# Mutating an antibody against an iron-only hydrogenase system regulator

The starting design is an antibody Fv that sits on a mostly helical surface of an iron-only hydrogenase system regulator from Bacteroidota. All structures and binding outcomes here are predictions from modeling, not measurements.

Target, possibly a single domain: MRVIGILIENRDKDAIMSVQKTLTAYGCVIRTRLGVNEEFLGRPAGLVLLELTGDEIQMDLLEKDLLKLPGIILGKMVL

Starting design: VH: EVQLQQSGAELVRPGALVKLSCKASGFTITDLYIHWVKQRPEQGLEWIGWILADYGYTIYDPRFRGKASITADTSSNTAYLQLSSLTSEDAAVYYCATRIIPGGEPYSYWGQGTTLTVSA VL: DIQMTQSPSSLFASLGGKVTITCKASQDVKKFLAWFQHKPGKGPRLLIHYSFRLQPGIPSRFSGSGSGRDYSFSISNLEPEDIATYYCLQDLNLDTFGGGTKLEIK

Co-folded model of the target and the binder:
């Protein structure tokens, strides 16, 4: 099971939209999607948590496409 | 199905600037990653960079920073590669190639290539 | 920067035979490795992506395998149309082509 954390720095609207477009495109491997408020610890940030399941190739592609987006930090746990 | 039509051959002088084009059809350019690839005889293929046209976001191979500038015009569905300060090392065939967003195969569609000749 | 070492740089083989080409990455590319065929006067053609996934319309005599840093590509039952230069590409980060392998059939 993979859990992905996506931190969107400075709440960049274009980065947020790019992330949302990417997640919609990979909806088939996203079991759970949790968004957190746009202010985190007094700083402008967005946080998205994903629980991934299903086709491992599509999960790998999702991670690769997310890493190419500007202004995000990606964390992964493999359970 | 994506089709990529590249501009015609170019003959330019050293030190000049050239802008090559890659027009997409069958898909809007905002649904594509557009890559540019350089091919010199006997040197093989070299990746230059890519653009995500939706936001104008670009990434370049470090060897092409300061040499190449990749842009896109969504209204004409066209990506561009600009090369500056041309030398004989820039003489090559230049390809555009693409991947459909999401999860598509990388480089599944290629343009026909544009030959750039640099002569004194 | 991820560096790709493709071997061999050239091959001679017989019709009906089998050839294998390898690519080694300087770091784990997580199976984001593709194989291309390139013939003079034409753009490259994608054969395989994600290490082993054959493109639609590509004959099953083409195959790929590997993970981590080590990848291989094979053509079995060689035909005259297979004369070309073959390239690997890592597309994990700052996409990088291998040096190419020129295949000739005799």
């Amino acid at each position: 099971m993979r859990v992905i954390g996506i931190l969107i720095e400075n709440r960049d609207k274009d980065a947020i939209m790019s992330v949302q477009k990417t997640l919609t495109a990979y909806g088939c491997v996203i079991r759970t999607r949790l968004g957190v408020n746009e202010e985190f610890l007094g700083r402008p940030a967005g946080l998205v948590l994903l629980e991934l399941t299903g086709d491992e190739i599509q999960m790998d592609l999702l991670e690769k496409d997310l890493l190419k987006l500007p202004g995000i930090i990606l964390g992964k746990m493999v359970l | 199905e994506v089709q990529l039509q590249q501009s015609g051959a170019e003959l330019v002088r050293p030190g000049a600037l050239v802008k090559l084009s890659c027009k997409a059809s069958g898909f809007t350019i905002t649904d594509l990653y557009i890559h540019w690839v350089k091919q010199r005889p006997e040197q093989g293929l070299e990746w230059i960079g890519w653009i995500l046209a939706d936001y104008g976001y670009t990434i370049y191979d470090p060897r092409f920073r300061g040499k190449a500038s990749i842009t896109a015009d969504t209204s004409s569905n066209t990506a561009y590669l600009q090369l500056s300060s041309l030398t004989s090392e820039d003489a090559a065939v230049y390809y555009c190639a693409t991947r459909i967003i999401p999860g598509g195969e990388p480089y599944s569609y290629w343009g026909q290539g544009t030959t750039l000749t640099v002569s004194a | 920067d991820i560096q790709m070492t493709q071997s061999p740089s050239s091959l001679f083989a017989s019709l009906g035979g089998k050839v294998t080409i390898t690519c080694k990455a300087s770091q784990d590319v997580k199976k984001f490795l593709a194989w291309f065929q390139h013939k003079p006067g034409k753009g490259p053609r994608l054969l395989i992506h994600y290490s082993f996934r054959l493109q639609p319309g590509i004959p099953s005599r083409f195959s790929g395998s590997g993970s981590g840093r080590d990848y291989s590509f094979s053509i079995s039952n060689l035909e005259p149309e297979d004369i070309a230069t073959y390239y690997c590409l890592q597309d994990l980060n700052l996409d990088t082509f291998g040096g190419g392998t020129k295949l000739e059939i005799k």

Numbering runs sequentially along each chain, and heavy and light denote the antibody's chains. Heavy CDR-H2 reaches target Met17, Ser18, Lys21, Lys68 and Pro70, while CDR-H3 meets target Ala25, Tyr26 and Asp65. The light chain covers target Ile57, Asp60, Leu61 and Lys64. Each trial is compared with the parent sequence, the best design so far, which changes only where stated.

## Heavy R99K, light F32W and L92D

Problem: Do these mutations weaken or strengthen the grip on the target?

Solution: They are predicted to weaken it, and no reliable pose emerges. In the parent, heavy Arg99 forms a salt bridge with target Asp65, light Phe32 rests on target Asp60, Leu61 and Lys64, and light Leu92 grazes the surface. The responsible mutation is unclear.

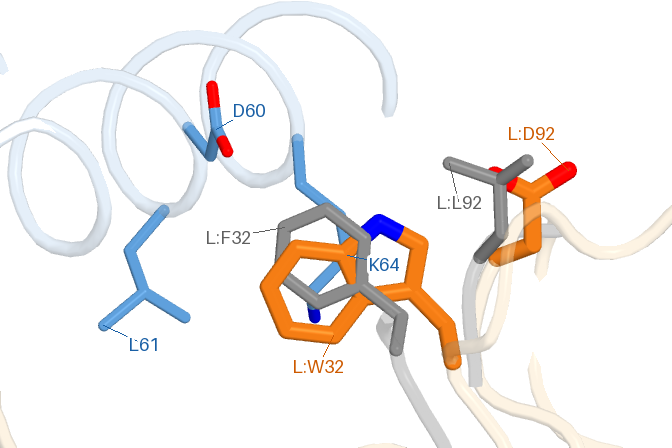
Light F32W and L92D near target Asp60, Leu61 and Lys64, with old side chains gray, new ones orange and target residues blue. Here and below, any dashes link polar atoms that lie close in one sampled model; a bond that most other predictions lack is treated as absent in the text.

## Heavy R99Y and light D91G

Problem: Would you expect this pair to help the binder engage?

Solution: No, it should greatly hinder engagement. The modeled pose is uncertain, but both mutations remove charges that form salt bridges: heavy Arg99 with target Asp65, and light Asp91 with target Lys64.

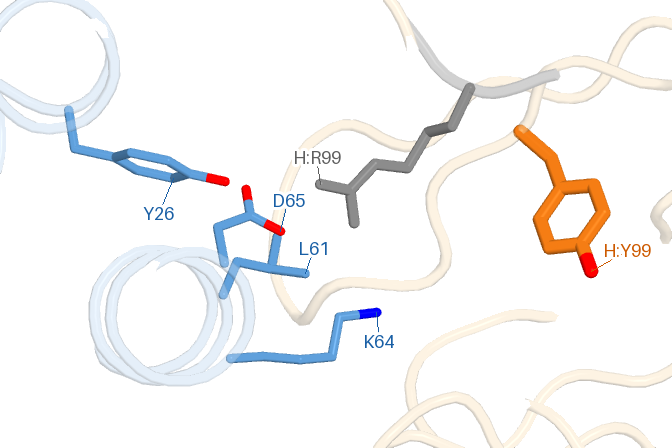
Heavy R99Y, laid onto the parent's pose, near target Lys64 and Asp65.

## Heavy D54N and P102G

Problem: Is this variant a weaker or stronger partner?

Solution: Stronger, the model predicts, and it becomes the parent sequence. Heavy Asn54 gives up the salt bridge to target Lys21. Heavy Gly102 trades proline's packing on target Ala25 and Tyr26 for a backbone hydrogen bond to target Gln58. Heavy Gly103 loses its bond to target Tyr26, while heavy Tyr33 gains one to target Asp65. A more flexible CDR-H3 may settle better.

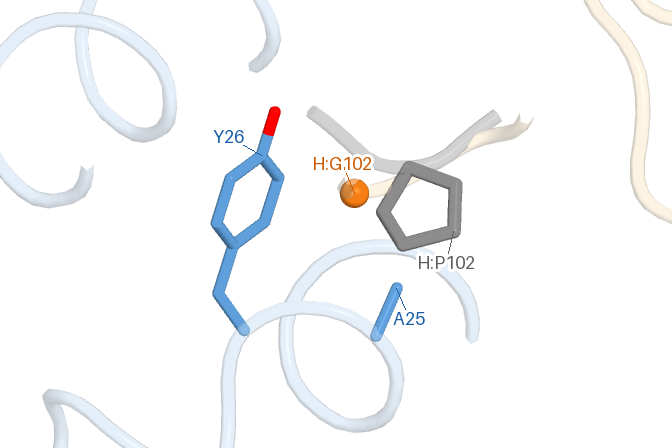
Heavy P102G beside target Ala25 and Tyr26.

## Heavy W50E and Y55L, light F32Y

Problem: Do these mutations damage the interface?

Solution: Yes, predicted binding suffers badly, with no dependable pose. Three aromatic contacts change together: heavy Trp50 on target Lys68, heavy Tyr55 on target Met17 and Ser18, and light Phe32 on target Leu61 and its neighbors. Lost packing is a plausible cause.

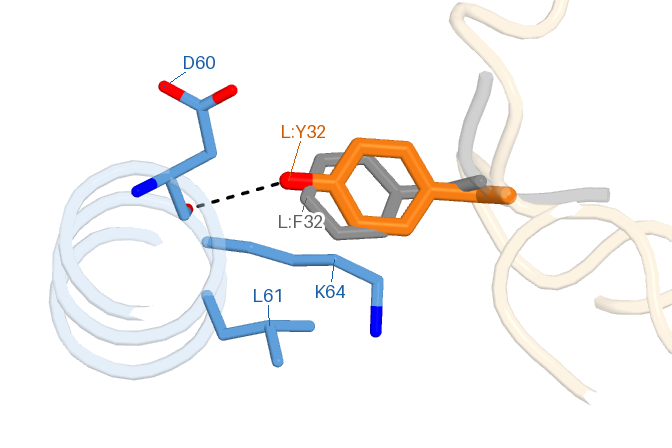
Light F32Y beside target Asp60, Leu61 and Lys64.

## Light F32L and D91R

Problem: Does this pair make a weaker binder?

Solution: Yes, much weaker in the prediction, and its placement is uncertain. Light Asp91 pairs with target Lys64 and bonds through its backbone to target Lys64 and Lys68. Arginine could repel both lysines, while leucine removes the neighboring light Phe32 ring.

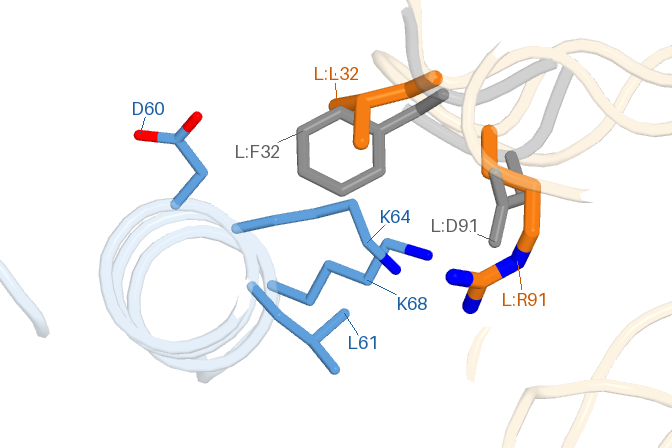
Light F32L and D91R, laid onto the parent's pose, near target Leu61, Lys64 and Lys68.

## Heavy G103P and light Y50E

Problem: Do these mutations loosen or tighten the grip?

Solution: They are predicted to loosen it greatly, leaving no trustworthy pose. Light Tyr50 lies against target Ile57 and hydrogen bonds to target Asp60, which glutamate might repel. Heavy Gly103 makes little contact, but proline could constrain its loop.

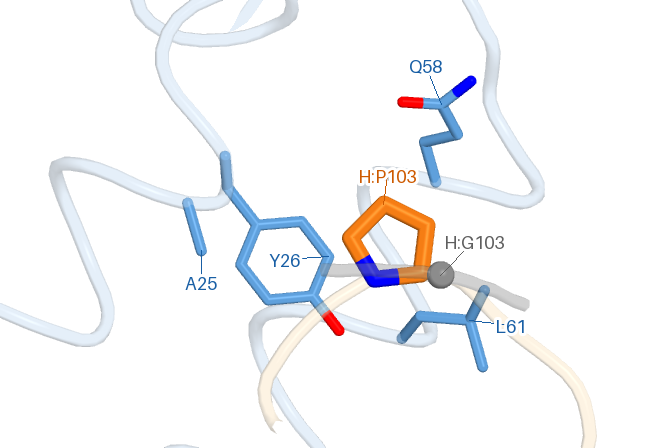
Heavy G103P near target Tyr26, Gln58 and Leu61.

## Heavy L52Y, G102N and G104Q

Problem: Would you expect this set to help engagement?

Solution: No, it should hinder it. Heavy Tyr52 gains packing on target Leu69, heavy Asn102 on target Ala25 and Tyr26, and heavy Gln104 bonds to target Asp55. However, heavy Tyr57 loses its hydrogen bonds to the backbone of target Asp14 and Ala15, which may outweigh those gains.

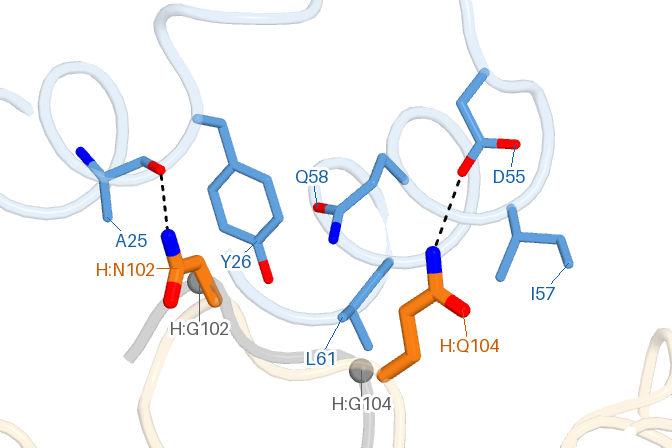
Heavy G102N and G104Q near target Ala25, Tyr26, Asp55 and Ile57.

## Heavy R99K and G102N

Problem: Is this variant a weaker or stronger partner?

Solution: Far weaker, the model suggests, without settling on a pose. Lysine keeps the charge that heavy Arg99 offers target Asp65, but has less reach. Asparagine may restrict the loop where heavy Gly102 bonds to target Gln58.

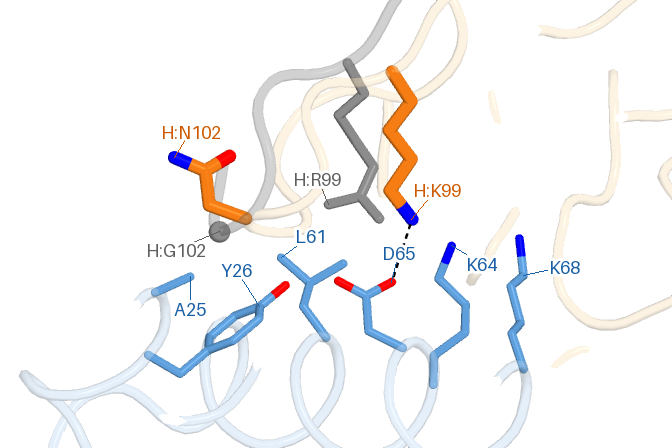
Heavy R99K and G102N near target Ala25, Tyr26 and Asp65.

## Heavy Y57R and I59V

Problem: Does this pair damage the interface?

Solution: Yes, modeled binding suffers. Heavy Arg57 retains packing on target Pro70 and bonds to the backbone of target Lys68, but loses tyrosine's contacts with target Asp14, Ala15 and Ser18. Heavy Val59 loses isoleucine's light touch on target Lys68. Tyrosine seems to span this patch better.

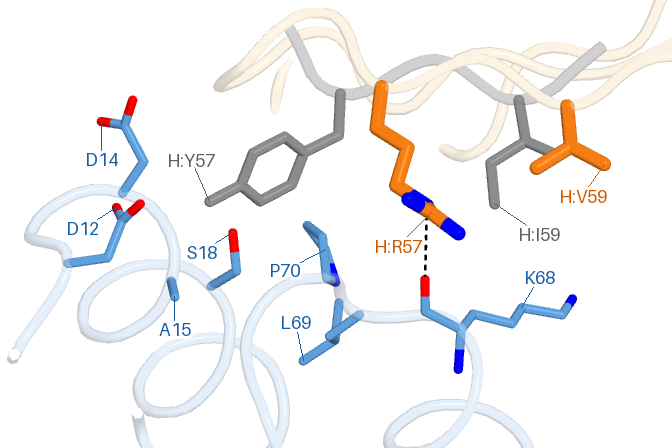
Heavy Y57R and I59V near target Asp14, Ala15, Lys68 and Pro70.

## Light F32S and Y50K

Problem: Do these mutations make a weaker binder?

Solution: Yes, a much weaker one is predicted, with no reliable pose. Lysine could in principle pair with target Asp60, but the variant sheds both rings covering target Ile57, Asp60 and Leu61, possibly leaving too little packing.

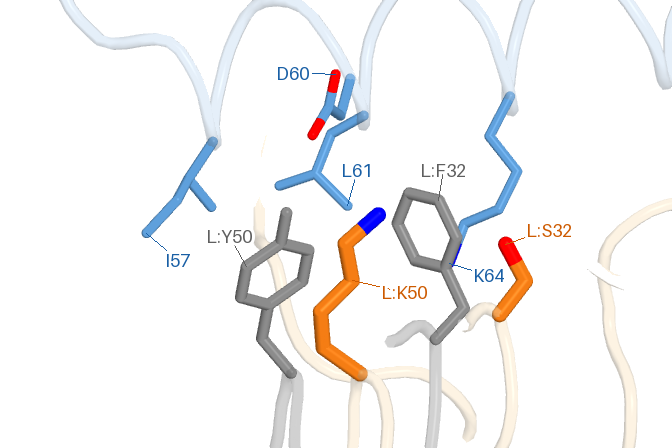
Light F32S and Y50K near target Ile57, Asp60, Leu61 and Lys64.

## Heavy L52Q and R99W

Problem: Does this pair weaken or strengthen the grip?

Solution: Neither, the predicted grip is essentially unchanged, and the parent stays. Heavy Gln52, like leucine, only brushes target Ser18 and Leu69. Heavy Trp99 makes no lasting contact. Losing the salt bridge to target Asp65 may be offset by removing a positive charge near target Lys64, so that bridge looks dispensable here.

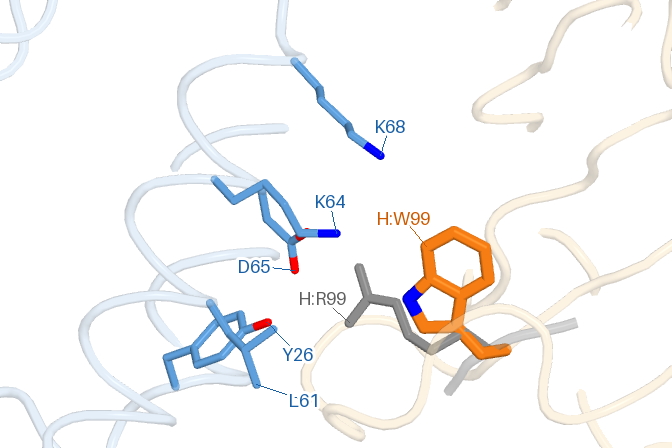
Heavy R99W near target Leu61, Lys64 and Asp65.

## Heavy D31Q, Y55V and R99L

Problem: Would you expect these mutations to help engagement?

Solution: No, they should hinder it severely, and the pose is uncertain. They remove the charges pairing heavy Asp31 with target Lys21 and heavy Arg99 with target Asp65. Valine may also be too short to replace heavy Tyr55 against target Met17 and Ser18.

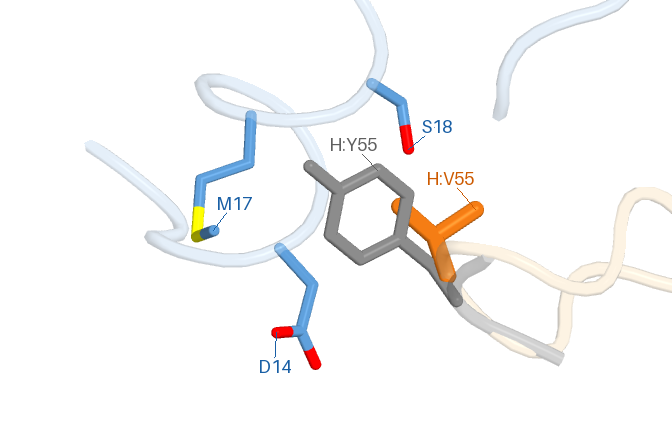
Heavy Y55V, laid onto the parent's pose, near target Asp14, Met17 and Ser18.

## Heavy N54E and Y55F, light Y50N

Problem: Is this variant a weaker or stronger partner?

Solution: Far stronger, by prediction, and it becomes the parent sequence. Heavy Glu54 restores a salt bridge to target Lys21. Heavy Phe55 loses tyrosine's bond to the target Met17 backbone but extends its packing to that same lysine. Light Asn50 drops the bond to target Asp60 yet stays against target Ile57, joined by light Phe52. Light Asp95 loses its salt bridge to target Lys68. Enclosing target Lys21 may explain the gain, though no mutation is isolated.

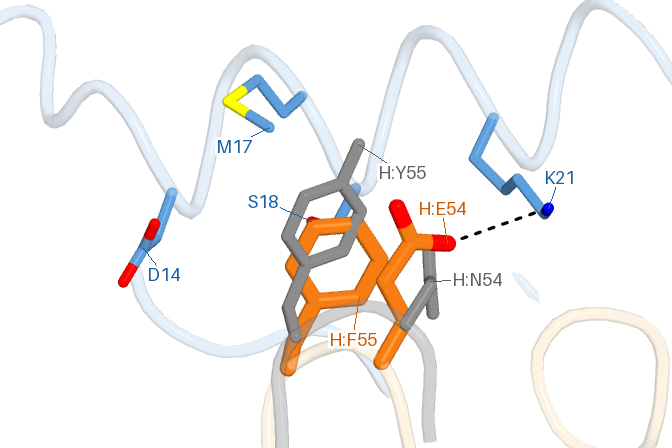
Heavy N54E and Y55F near target Met17, Ser18 and Lys21.

## Heavy D31P and F55W

Problem: Does this pair damage the interface?

Solution: Yes, predicted binding suffers greatly, and no dependable pose remains. Proline removes heavy Asp31's salt bridge to target Lys21, while tryptophan may be too bulky where heavy Phe55 meets target Met17, Ser18 and Lys21.

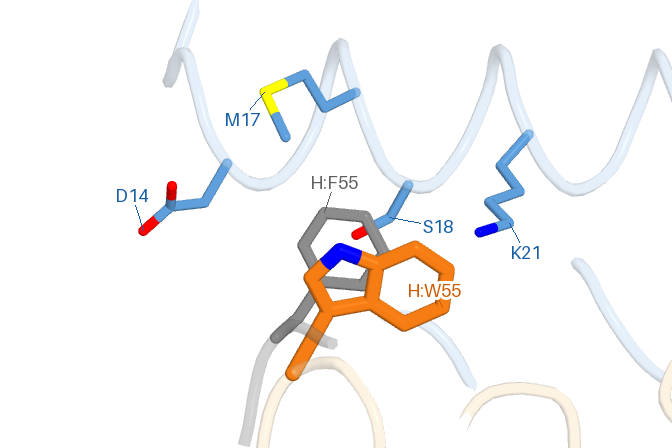
Heavy F55W near target Met17, Ser18 and Lys21.

## Heavy L52M and A53P

Problem: Do these mutations make a weaker binder?

Solution: Not weaker; stronger in the model, and this becomes the parent sequence. Heavy Leu52 only skims target Leu69, whereas flexible methionine packs against target Lys21. Heavy Pro53, like alanine, makes no lasting contact but may steady CDR-H2.

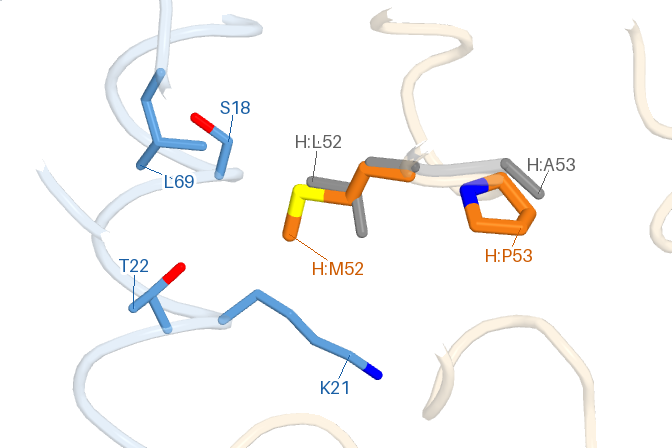
Heavy L52M and A53P near target Ser18, Lys21 and Leu69.

## Heavy G102P and light N50Y

Problem: Does restoring these starting residues weaken or strengthen the grip?

Solution: It weakens the predicted grip sharply. Heavy Pro102 packs on target Ala25 but loses the backbone bond to target Gln58. Light Tyr50 regains its bond to target Asp60, yet light Phe52 leaves target Ile57 and heavy Phe55 leaves target Lys21. The smaller residues may allow better seating.

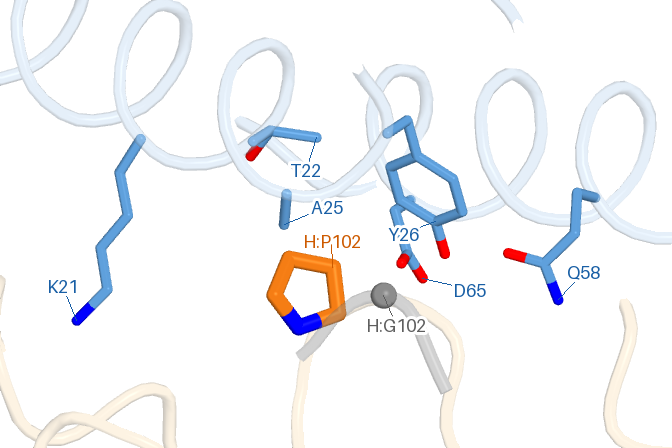
Heavy G102P near target Ala25, Tyr26 and Gln58.

## Heavy R99S and G102K, light F32T

Problem: Would you expect this set to help engagement?

Solution: No, it should hinder it greatly, with no trustworthy pose. Heavy Arg99 and light Phe32 both pack on target Leu61, which small polar replacements may leave uncovered. Lysine also adds bulk and charge where heavy Gly102 bonds to target Gln58.

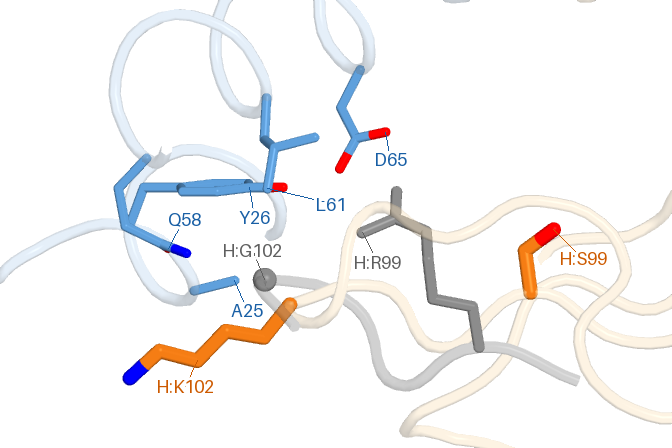
Heavy R99S and G102K near target Gln58, Leu61 and Asp65.

## The final design

The best design carries heavy L52M, A53P, D54E, Y55F and P102G, plus light Y50N. Its predicted binding is far better than the starting design's, with a confidently modeled interface.

Final sequence: VH: EVQLQQSGAELVRPGALVKLSCKASGFTITDLYIHWVKQRPEQGLEWIGWIMPEFGYTIYDPRFRGKASITADTSSNTAYLQLSSLTSEDAAVYYCATRIIGGGEPYSYWGQGTTLTVSA VL: DIQMTQSPSSLFASLGGKVTITCKASQDVKKFLAWFQHKPGKGPRLLIHNSFRLQPGIPSRFSGSGSGRDYSFSISNLEPEDIATYYCLQDLNLDTFGGGTKLEIK

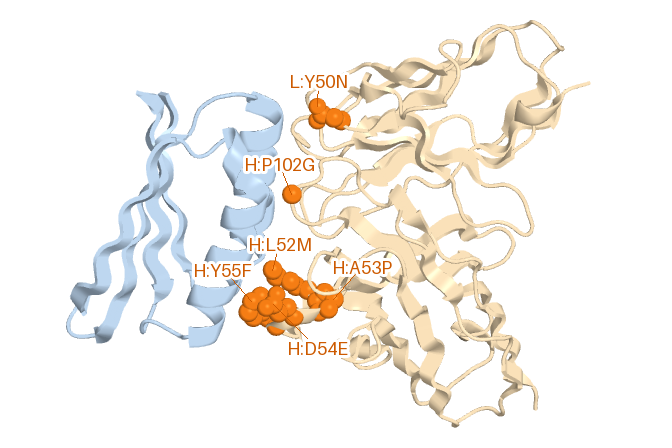
The final complex, with the target pale blue, the binder pale orange and side chains that differ from the start as orange spheres.

## What this target wants

The predictions favor surrounding target Lys21 with acids, heavy Asp31 and Glu54, and with nonpolar packing from heavy Met52 and Phe55. They favor aromatic rings at heavy Trp50 against target Lys68, heavy Tyr57 between target Asp14 and Pro70, and light Phe32 over target Leu61. Light Asp91 supplies an acid for target Lys64. Glycine at heavy 102 and asparagine at light 50 suit the region around target Ile57 and Gln58. Heavy Arg99 pairs with target Asp65, although one tryptophan variant does about as well.

Because mutations come in groups, the cautions are tentative. The predictions disfavor replacing light Phe32 or Asp91, removing heavy Asp31's charge, placing a charge at light 50, substituting the CDR-H3 glycines, and using an aliphatic side chain or tryptophan at heavy 55.